Side-chain swaps in a minibinder against a sigma-70 factor

The target is the DNA-directed RNA polymerase sigma-70 factor from a Planctomycetota bacterium.

Target sequence: MLASLPFAVPCGTLHTMAEQGIAVLAAPDLPDPAGERLRRFQAGDHQAFAELVAEHQALALAVANRITADRDAAADVVQEAFLRLVRHAGDYRPDRPFRPWFLHIVRNLAIDCLRRRRPLAAVEHLAEATAPVVADATERSELRVRVAAILSELPDKYRTILIMRELEGIPAEDIAEQIGVDYGTTRWRLHQARRLFRDRWIARHGDWP

Starting binder: MNKKLKKLKKKLKKMNKDEVLDFLRELGFEVEEYPDSITLSKDGRDIVEFPKDDVDEIKFFVFNEFLFKYLYN

Computed backbone of the complex, before any changes:
Amino acid sequence: MLASLPFAVPCGTLHTMAEQGIAVLAAPDLPDPAGERLRRFQAGDHQAFAELVAEHQALALAVANRITADRDAAADVVQEAFLRLVRHAGDYRPDRPFRPWFLHIVRNLAIDCLRRRRPLAAVEHLAEATAPVVADATERSELRVRVAAILSELPDKYRTILIMRELEGIPAEDIAEQIGVDYGTTRWRLHQARRLFRDRWIARHGDWP
Amino acid sequence: MNKKLKKLKKKLKKMNKDEVLDFLRELGFEVEEYPDSITLSKDGRDIVEFPKDDVDEIKFFVFNEFLFKYLYN
């Protein structure tokens, strides 16, 4: 039963991870179309970048909007994500899938966007906050900002996996595939991420969210 | 919605272990107890494992599921 496995690294995981790394390096790789376009862009092919944008803009916007719950903020996040892609194209590793790598940039920018947000409405719109629908939306927005602040404090690998699972709703099996680790390791990281989130929240606020 | 989360938090904090596990079963979770751990799944997916002696961690997991659903669903 997979559920009975401990949080520790599954039997053979170190061997499996080394074999996966060796297999990726040793075998001919099928081209990742998006990774190939990024390589073409690095070589001066600006049309290849336009193709990357066309292919990924809608997905990036969906992820950013899911996290920010603000379509205008999401558009700004996506624009900055593509600018970061241009600036940091050389950081892309061809042995890694492009889409998960790019969406990692999008996720972190979306969290940074929320973390920096000030609740102007809490000061200027007190009368509007008396309506039940407006009051609930304001409380949700403020709580998202507090969540984003805690997420920003977590180590990158725990922050990312928690965003994917809790904010985007991606099942743990699909997360495992996207980040290139086995399911047992993914479950262990989610457990650690949840613990870190709880501990940081309680340390800051004295109680559960 | 936030009032519902506050009610849930208050309710969860008063529960003992058996009450929390029964609550999870009412929510549709499959709950399996082992000597040192408790495992949760729903429809065979998203299996989660907890140390058996930390009931507060299980309660926090339940609360977080509702919290994130409220915020991002």

Every structure and binding outcome here is a computer prediction, not an experimental measurement.

The first candidate makes Asp56→Ala and Leu71→Phe in the binder's third helix. Asp56 grazes the target's Trp208, while Leu71 lies against its Arg140, Leu143 and Arg144. The pair is predicted to impair binding, so the starting design remains the parent. No reliable pose emerges, leaving crowding by the larger ring only a guess.

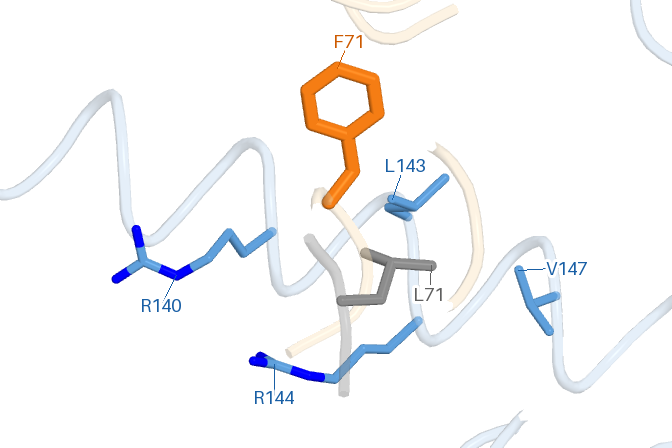
Leu71→Phe near Arg140, Leu143 and Arg144, with the old side chain gray, the new one orange and target residues blue. Here and below, any dashes link polar atoms that lie close in one sampled model; some don't hold up in repeat predictions, and the text doesn't count them.

Next come Glu57→Asn, at a residue resting on the target's Arg195, and Leu71→Asp. These are predicted to impair binding severely, again without a trustworthy pose. Burying a carboxylate beside the target's Leu143 could be costly, though Asn57 may share the blame.

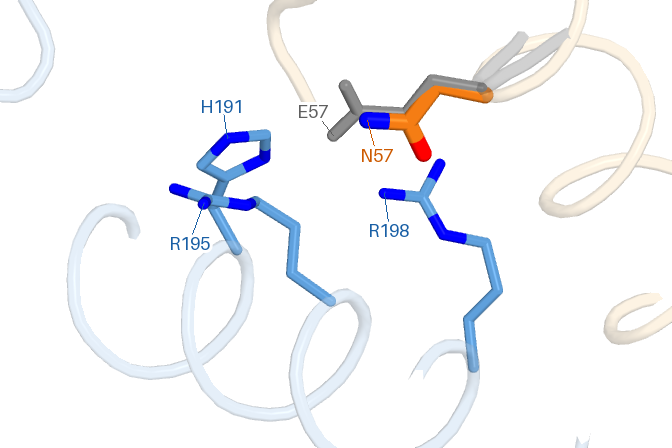
Glu57→Asn, overlaid on the parent's pose, near the target's His191, Arg195 and Arg198.

Arg45→Gln changes a loop residue touching the target's Pro171, and Glu65→Asp shortens an acid near its like-charged Glu166. Predicted binding is essentially unchanged, and the parent stays. Gln45 only brushes the target and Asp65 makes no lasting contact, suggesting that neither position contributes much here.

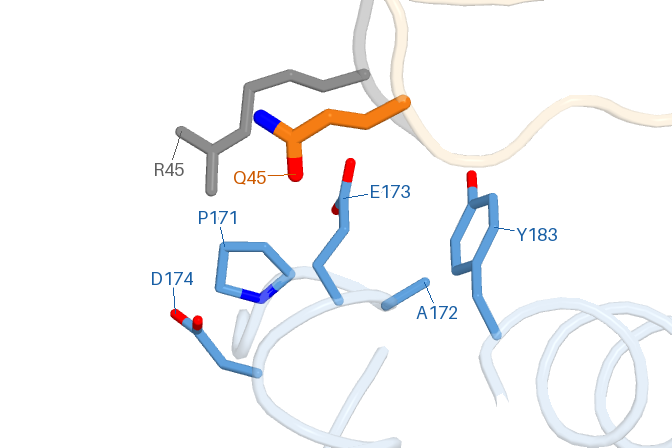
Arg45→Gln beside the target's Pro171, Ala172, Glu173 and Tyr183.

Phe50→Lys alters a strand residue with no stable target contact, while Leu67→Arg replaces one nestled against the target's Leu143 and Pro209. This candidate is predicted to impair binding and is dropped. Its pose is uncertain, but a charge probably suits that nonpolar patch poorly, and Lys50 might disturb the binder's fold.

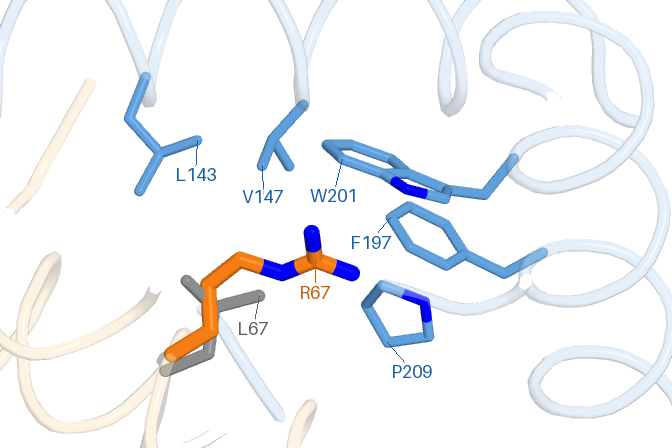
Leu67→Arg among the target's Leu143, Val147, Phe197, Trp201 and Pro209.

Phe63→Trp and Tyr72→Phe both exchange aromatics in the third helix. Phe63 meets the target's Trp208 and Pro209, and Tyr72 its Arg66, Ile67, Arg144 and Leu167. Together they are predicted to improve binding, making this the new parent. Trp63 keeps its partners and adds a hydrogen bond to the Pro209 backbone. Phe72 trades Arg66 and Ile67 for Leu114 and Val147, greasy neighbors that plausibly suit a ring without a hydroxyl. Either swap could be responsible.

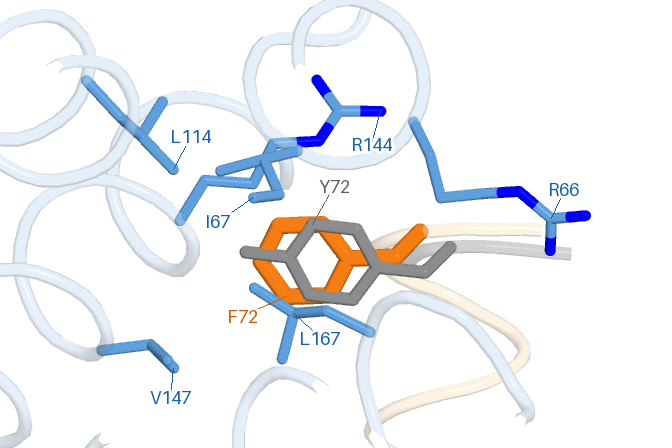
Tyr72→Phe with the target's Arg66, Ile67, Leu114, Arg144, Val147 and Leu167.

Asn64→Phe enlarges a residue that hardly reaches the target's Glu166 and Arg194, and Leu71→Ala trims the one against its Arg140, Leu143 and Arg144. The combination is predicted to improve binding, and both swaps carry forward. Phe64 settles against the target's Leu162, Glu166, Arg194 and Phe197, apparently filling underused space. Ala71 retains Leu143 and a backbone hydrogen bond to Arg144, so a small side chain seems sufficient there.

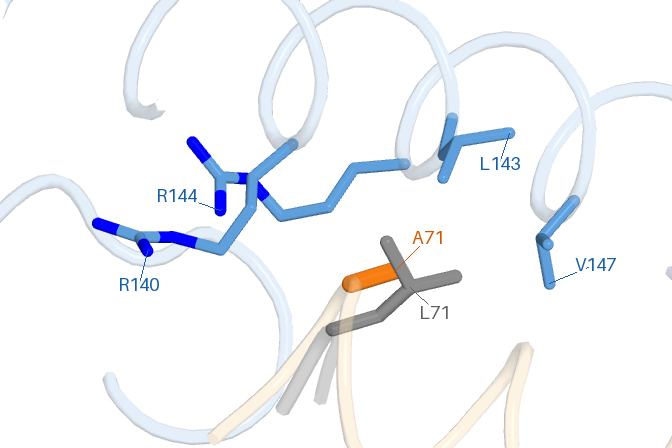
Leu71→Ala beside the target's Arg140, Leu143, Arg144 and Val147.

Lys4→His replaces the first helix's salt bridge partner for the target's Asp136. With it comes Leu67→Asn, at a position now surrounded by the target's Leu143, Val147, Phe197 and Trp201. The swaps are predicted to impair binding sharply and are discarded. His4 loses the bridge, and Asn67 keeps only Leu143. As with arginine, a polar group seems ill suited to this hydrophobic pocket.

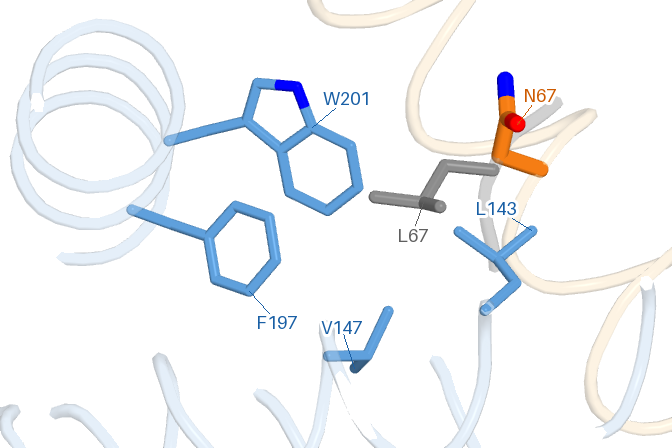
Leu67→Asn facing the target's Leu143, Val147, Phe197 and Trp201.

Another candidate combines Asp46→Thr and Phe60→Val. Asp46, in a loop, forms a salt bridge with the target's Arg165, touches Pro171 and hydrogen-bonds to the Ala172 backbone. Phe60 leans on the target's Arg198 and Trp208. The pair is predicted to impair binding greatly, so the parent stands. Thr46 touches just Tyr183, and Val60 just Trp208. Losing a polar anchor and a broad ring together probably explains the size of the drop.

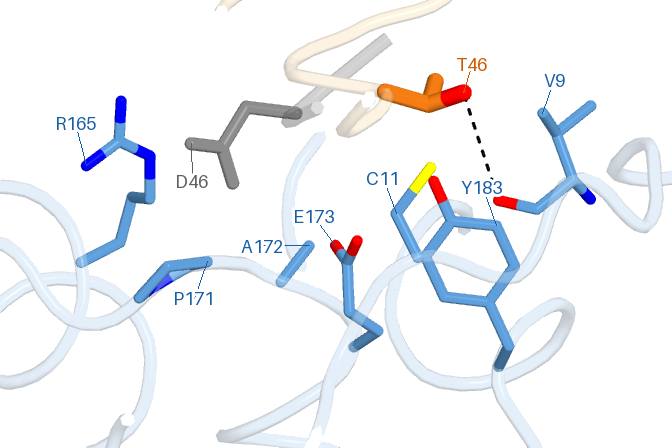
Asp46→Thr near the target's Arg165, Pro171, Ala172, Glu173 and Tyr183.

Glu49→Leu changes a strand residue salt-bridged to the target's Arg187, while Phe60→Leu revisits the ring on its Arg198 and Trp208. These are predicted to impair binding, and neither is kept. Leu49 scarcely reaches Arg187. Leu60 holds its partners and adds Arg194 and Arg195, but those contacts apparently cannot offset the missing charge pair, the missing ring, or both.

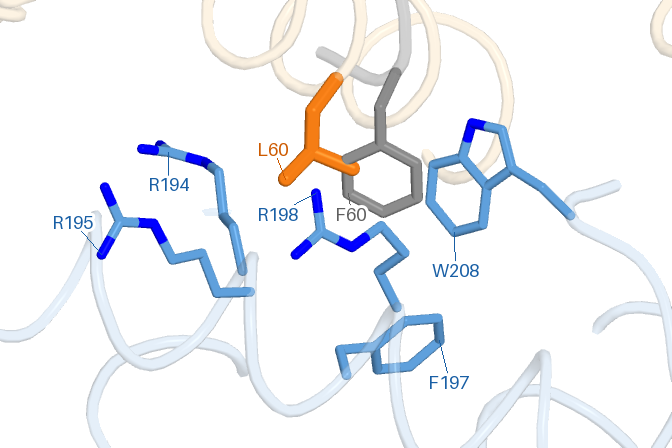
Phe60→Leu against the target's Arg194, Arg195, Arg198 and Trp208.

Lys3→Glu and Asp56→Leu change residues that merely skim the target's Glu139 and Trp208, respectively. Predicted binding holds about level, and the parent is retained. Both replacements stay just as peripheral, which probably explains why even a charge reversal passes unnoticed.

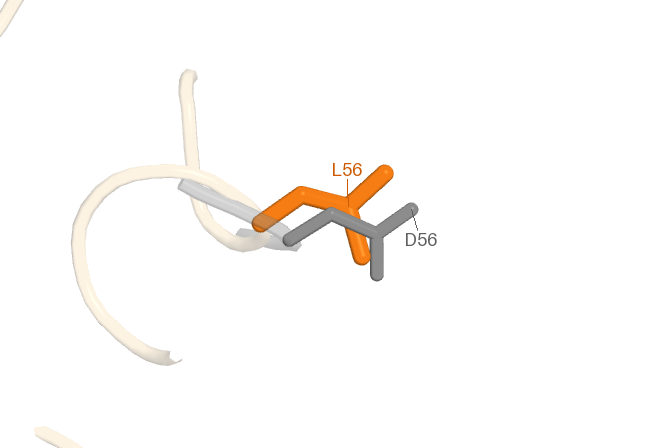
Asp56→Leu, with no target residue near enough to draw.

Phe60→Met and Phe64→Met put flexible chains in place of rings, the first lying on the target's Arg198 and Trp208, the second on its Leu162, Glu166, Arg194 and Phe197. The double swap is predicted to impair binding and is set aside. Met60 adds Arg194, but Met64 loses Leu162 and Glu166. Methionine may fill these sites less snugly than a flat, rigid ring.

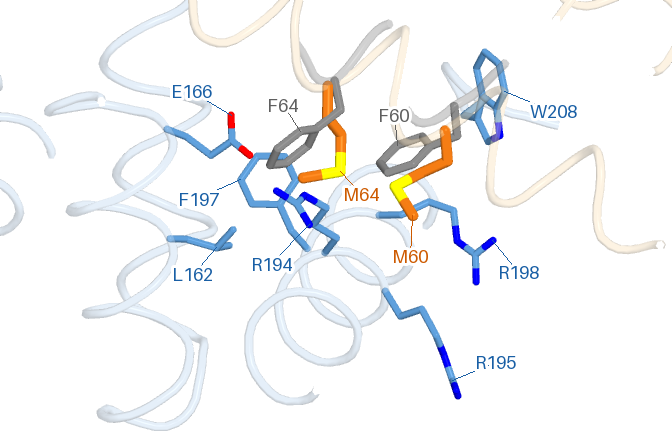
Phe60→Met and Phe64→Met near the target's Leu162, Glu166, Arg194, Phe197, Arg198 and Trp208.

Glu57→Asp shortens an acid now paired with the target's Arg195, and Phe68→Leu shrinks a residue against its Val147, Glu166, Leu167 and Phe197. This too is predicted to impair binding, leaving the parent in place. Asp57 bridges both Arg195 and Arg198, whereas Leu68 no longer reaches Phe197. The lost aromatic contact looks the likelier cause.

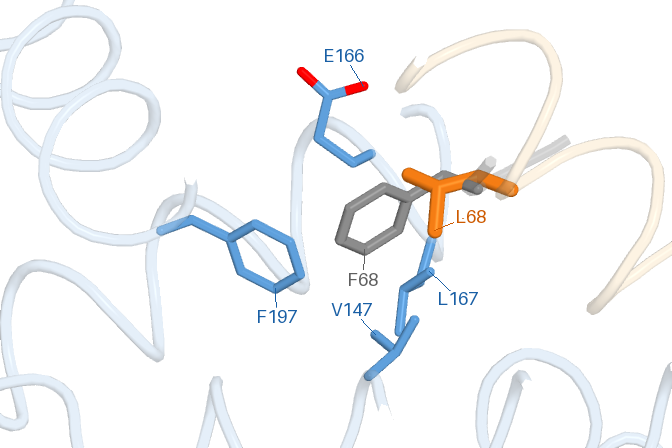
Phe68→Leu with the target's Val147, Glu166, Leu167 and Phe197.

Ile47→Leu alters a loop residue touching the target's Arg187. Tyr70→Lys replaces a ring that lies on the target's Arg140 and Leu143 and hydrogen-bonds to its Asp136 and Glu139. Little changes in predicted binding, so the parent continues. Leu47 still meets Arg187, but Lys70 gives up the hydrogen bonds and most of the packing. The contacts do not explain why this is tolerated.

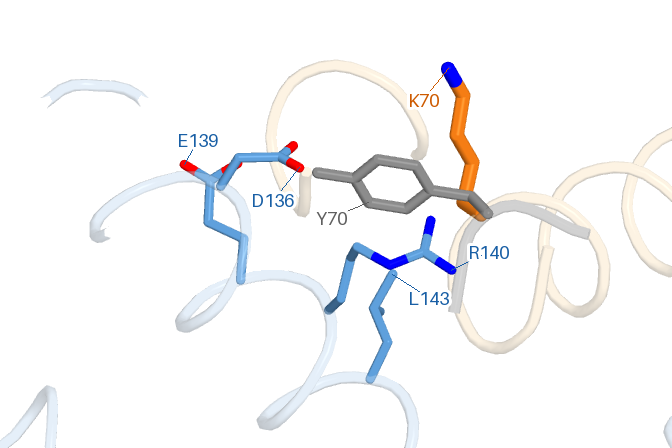
Tyr70→Lys near the target's Asp136, Glu139, Arg140 and Leu143.

Phe60→Leu returns alongside Phe64→Met, replacing the rings that flank the target's Arg198 and Phe197. They are predicted to impair binding and are not adopted. Leu60 again spreads to Arg194 and Arg195, and Met64 exchanges Glu166 for Trp208. Elsewhere, the binder's Asp46 loses its bridge to the target's Arg165. Since Glu49 is intact this time, the case for keeping the rings grows.

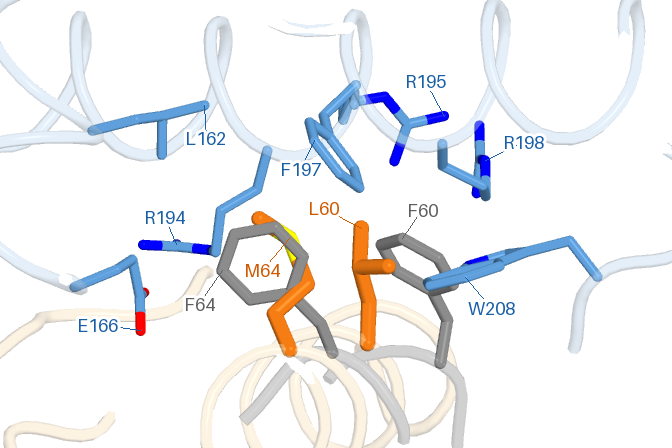
Phe64→Met and Phe60→Leu among the target's Leu162, Arg194, Arg195, Phe197, Arg198 and Trp208.

The same rings, beside the target's Arg198 and Phe197, next undergo Phe60→Lys and Phe64→Trp. This pairing is predicted to impair binding, and the parent holds. Lys60 loses Arg198, perhaps through like-charge repulsion. Trp64 keeps Phe197 but leaves Leu162, Glu166 and Arg194 for Arg198, Trp201 and Pro209, suggesting it is too large for phenylalanine's spot.

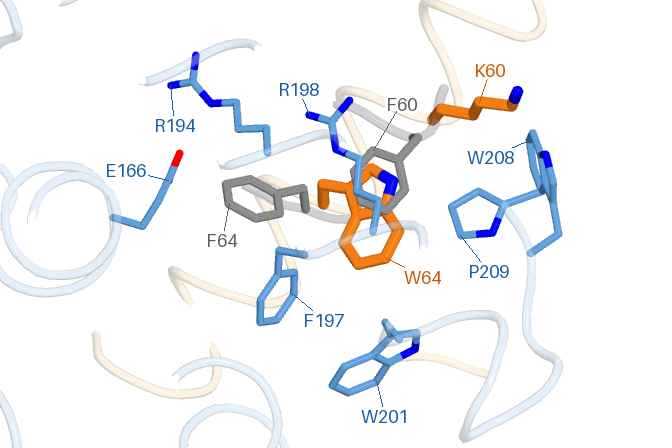
Phe64→Trp and Phe60→Lys near the target's Phe197, Arg198, Trp201, Trp208 and Pro209.

Asn2→Ser shrinks an N-terminal residue touching the target's Glu139 and Leu143, and Lys9→Gly removes a first-helix side chain resting on its Pro209. These swaps are predicted to improve binding, and the candidate becomes the parent. Both new residues make only glancing contact, while the binder's Met1 gains the target's Pro209 and Lys13 regains a salt bridge to its Asp207. Less bulk may let the helix settle differently, though the contacts give no firm explanation.

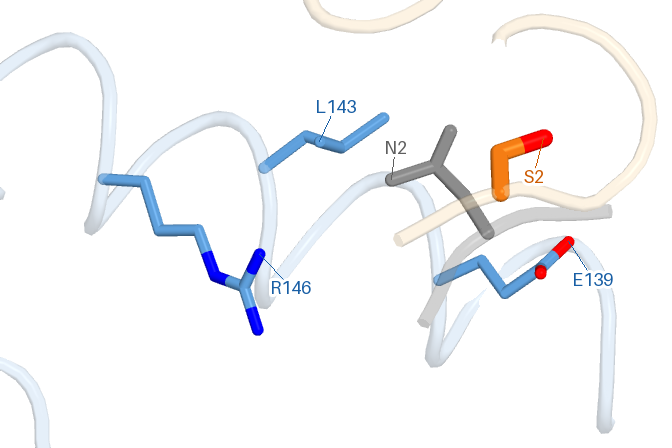
Asn2→Ser beside the target's Glu139, Leu143 and Arg146.

That candidate is the best overall, carrying Asn2→Ser, Lys9→Gly, Phe63→Trp, Asn64→Phe, Leu71→Ala and Tyr72→Phe. It has a confidently modelled interface and is predicted to bind far better than the start.

Final binder: MSKKLKKLGKKLKKMNKDEVLDFLRELGFEVEEYPDSITLSKDGRDIVEFPKDDVDEIKFFVWFEFLFKYAFN

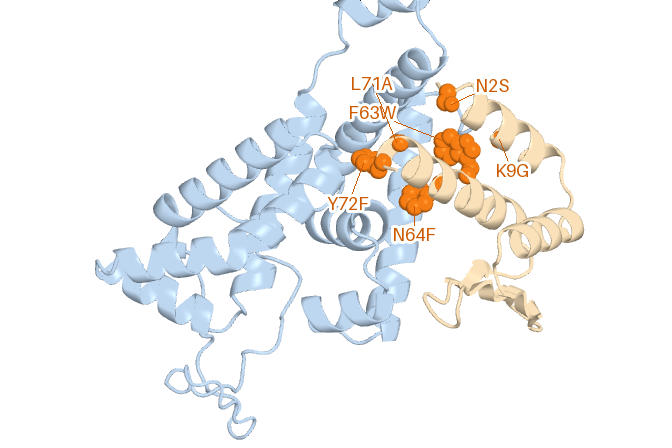
The final complex, with the target pale blue, the binder pale orange and side chains that differ from the start as orange spheres.

For this target, the predictions favor a hydrophobic, largely aromatic face on the binder's third helix. That means phenylalanine at 60 against the target's Arg198 and Trp208, at 64 and 68 around its Phe197, and at 72 by its Val147 and Leu167. Tryptophan suits 63, beside the target's Trp208 and Pro209, leucine suits the pocket at 67, and alanine suffices at 71. The favored designs also keep the binder's Asp46 and Glu49 opposite the target's Arg165 and Arg187, and have small residues at 2 and 9. Binder positions 3, 45, 56, 65 and 70 appear more forgiving.

Because swaps came in pairs, individual credit is inferred. Still, the predictions argue against polar or charged residues at 67, aspartate or phenylalanine at 71, giving up the rings at 60, 64 or 68, and enlarging 64 to tryptophan.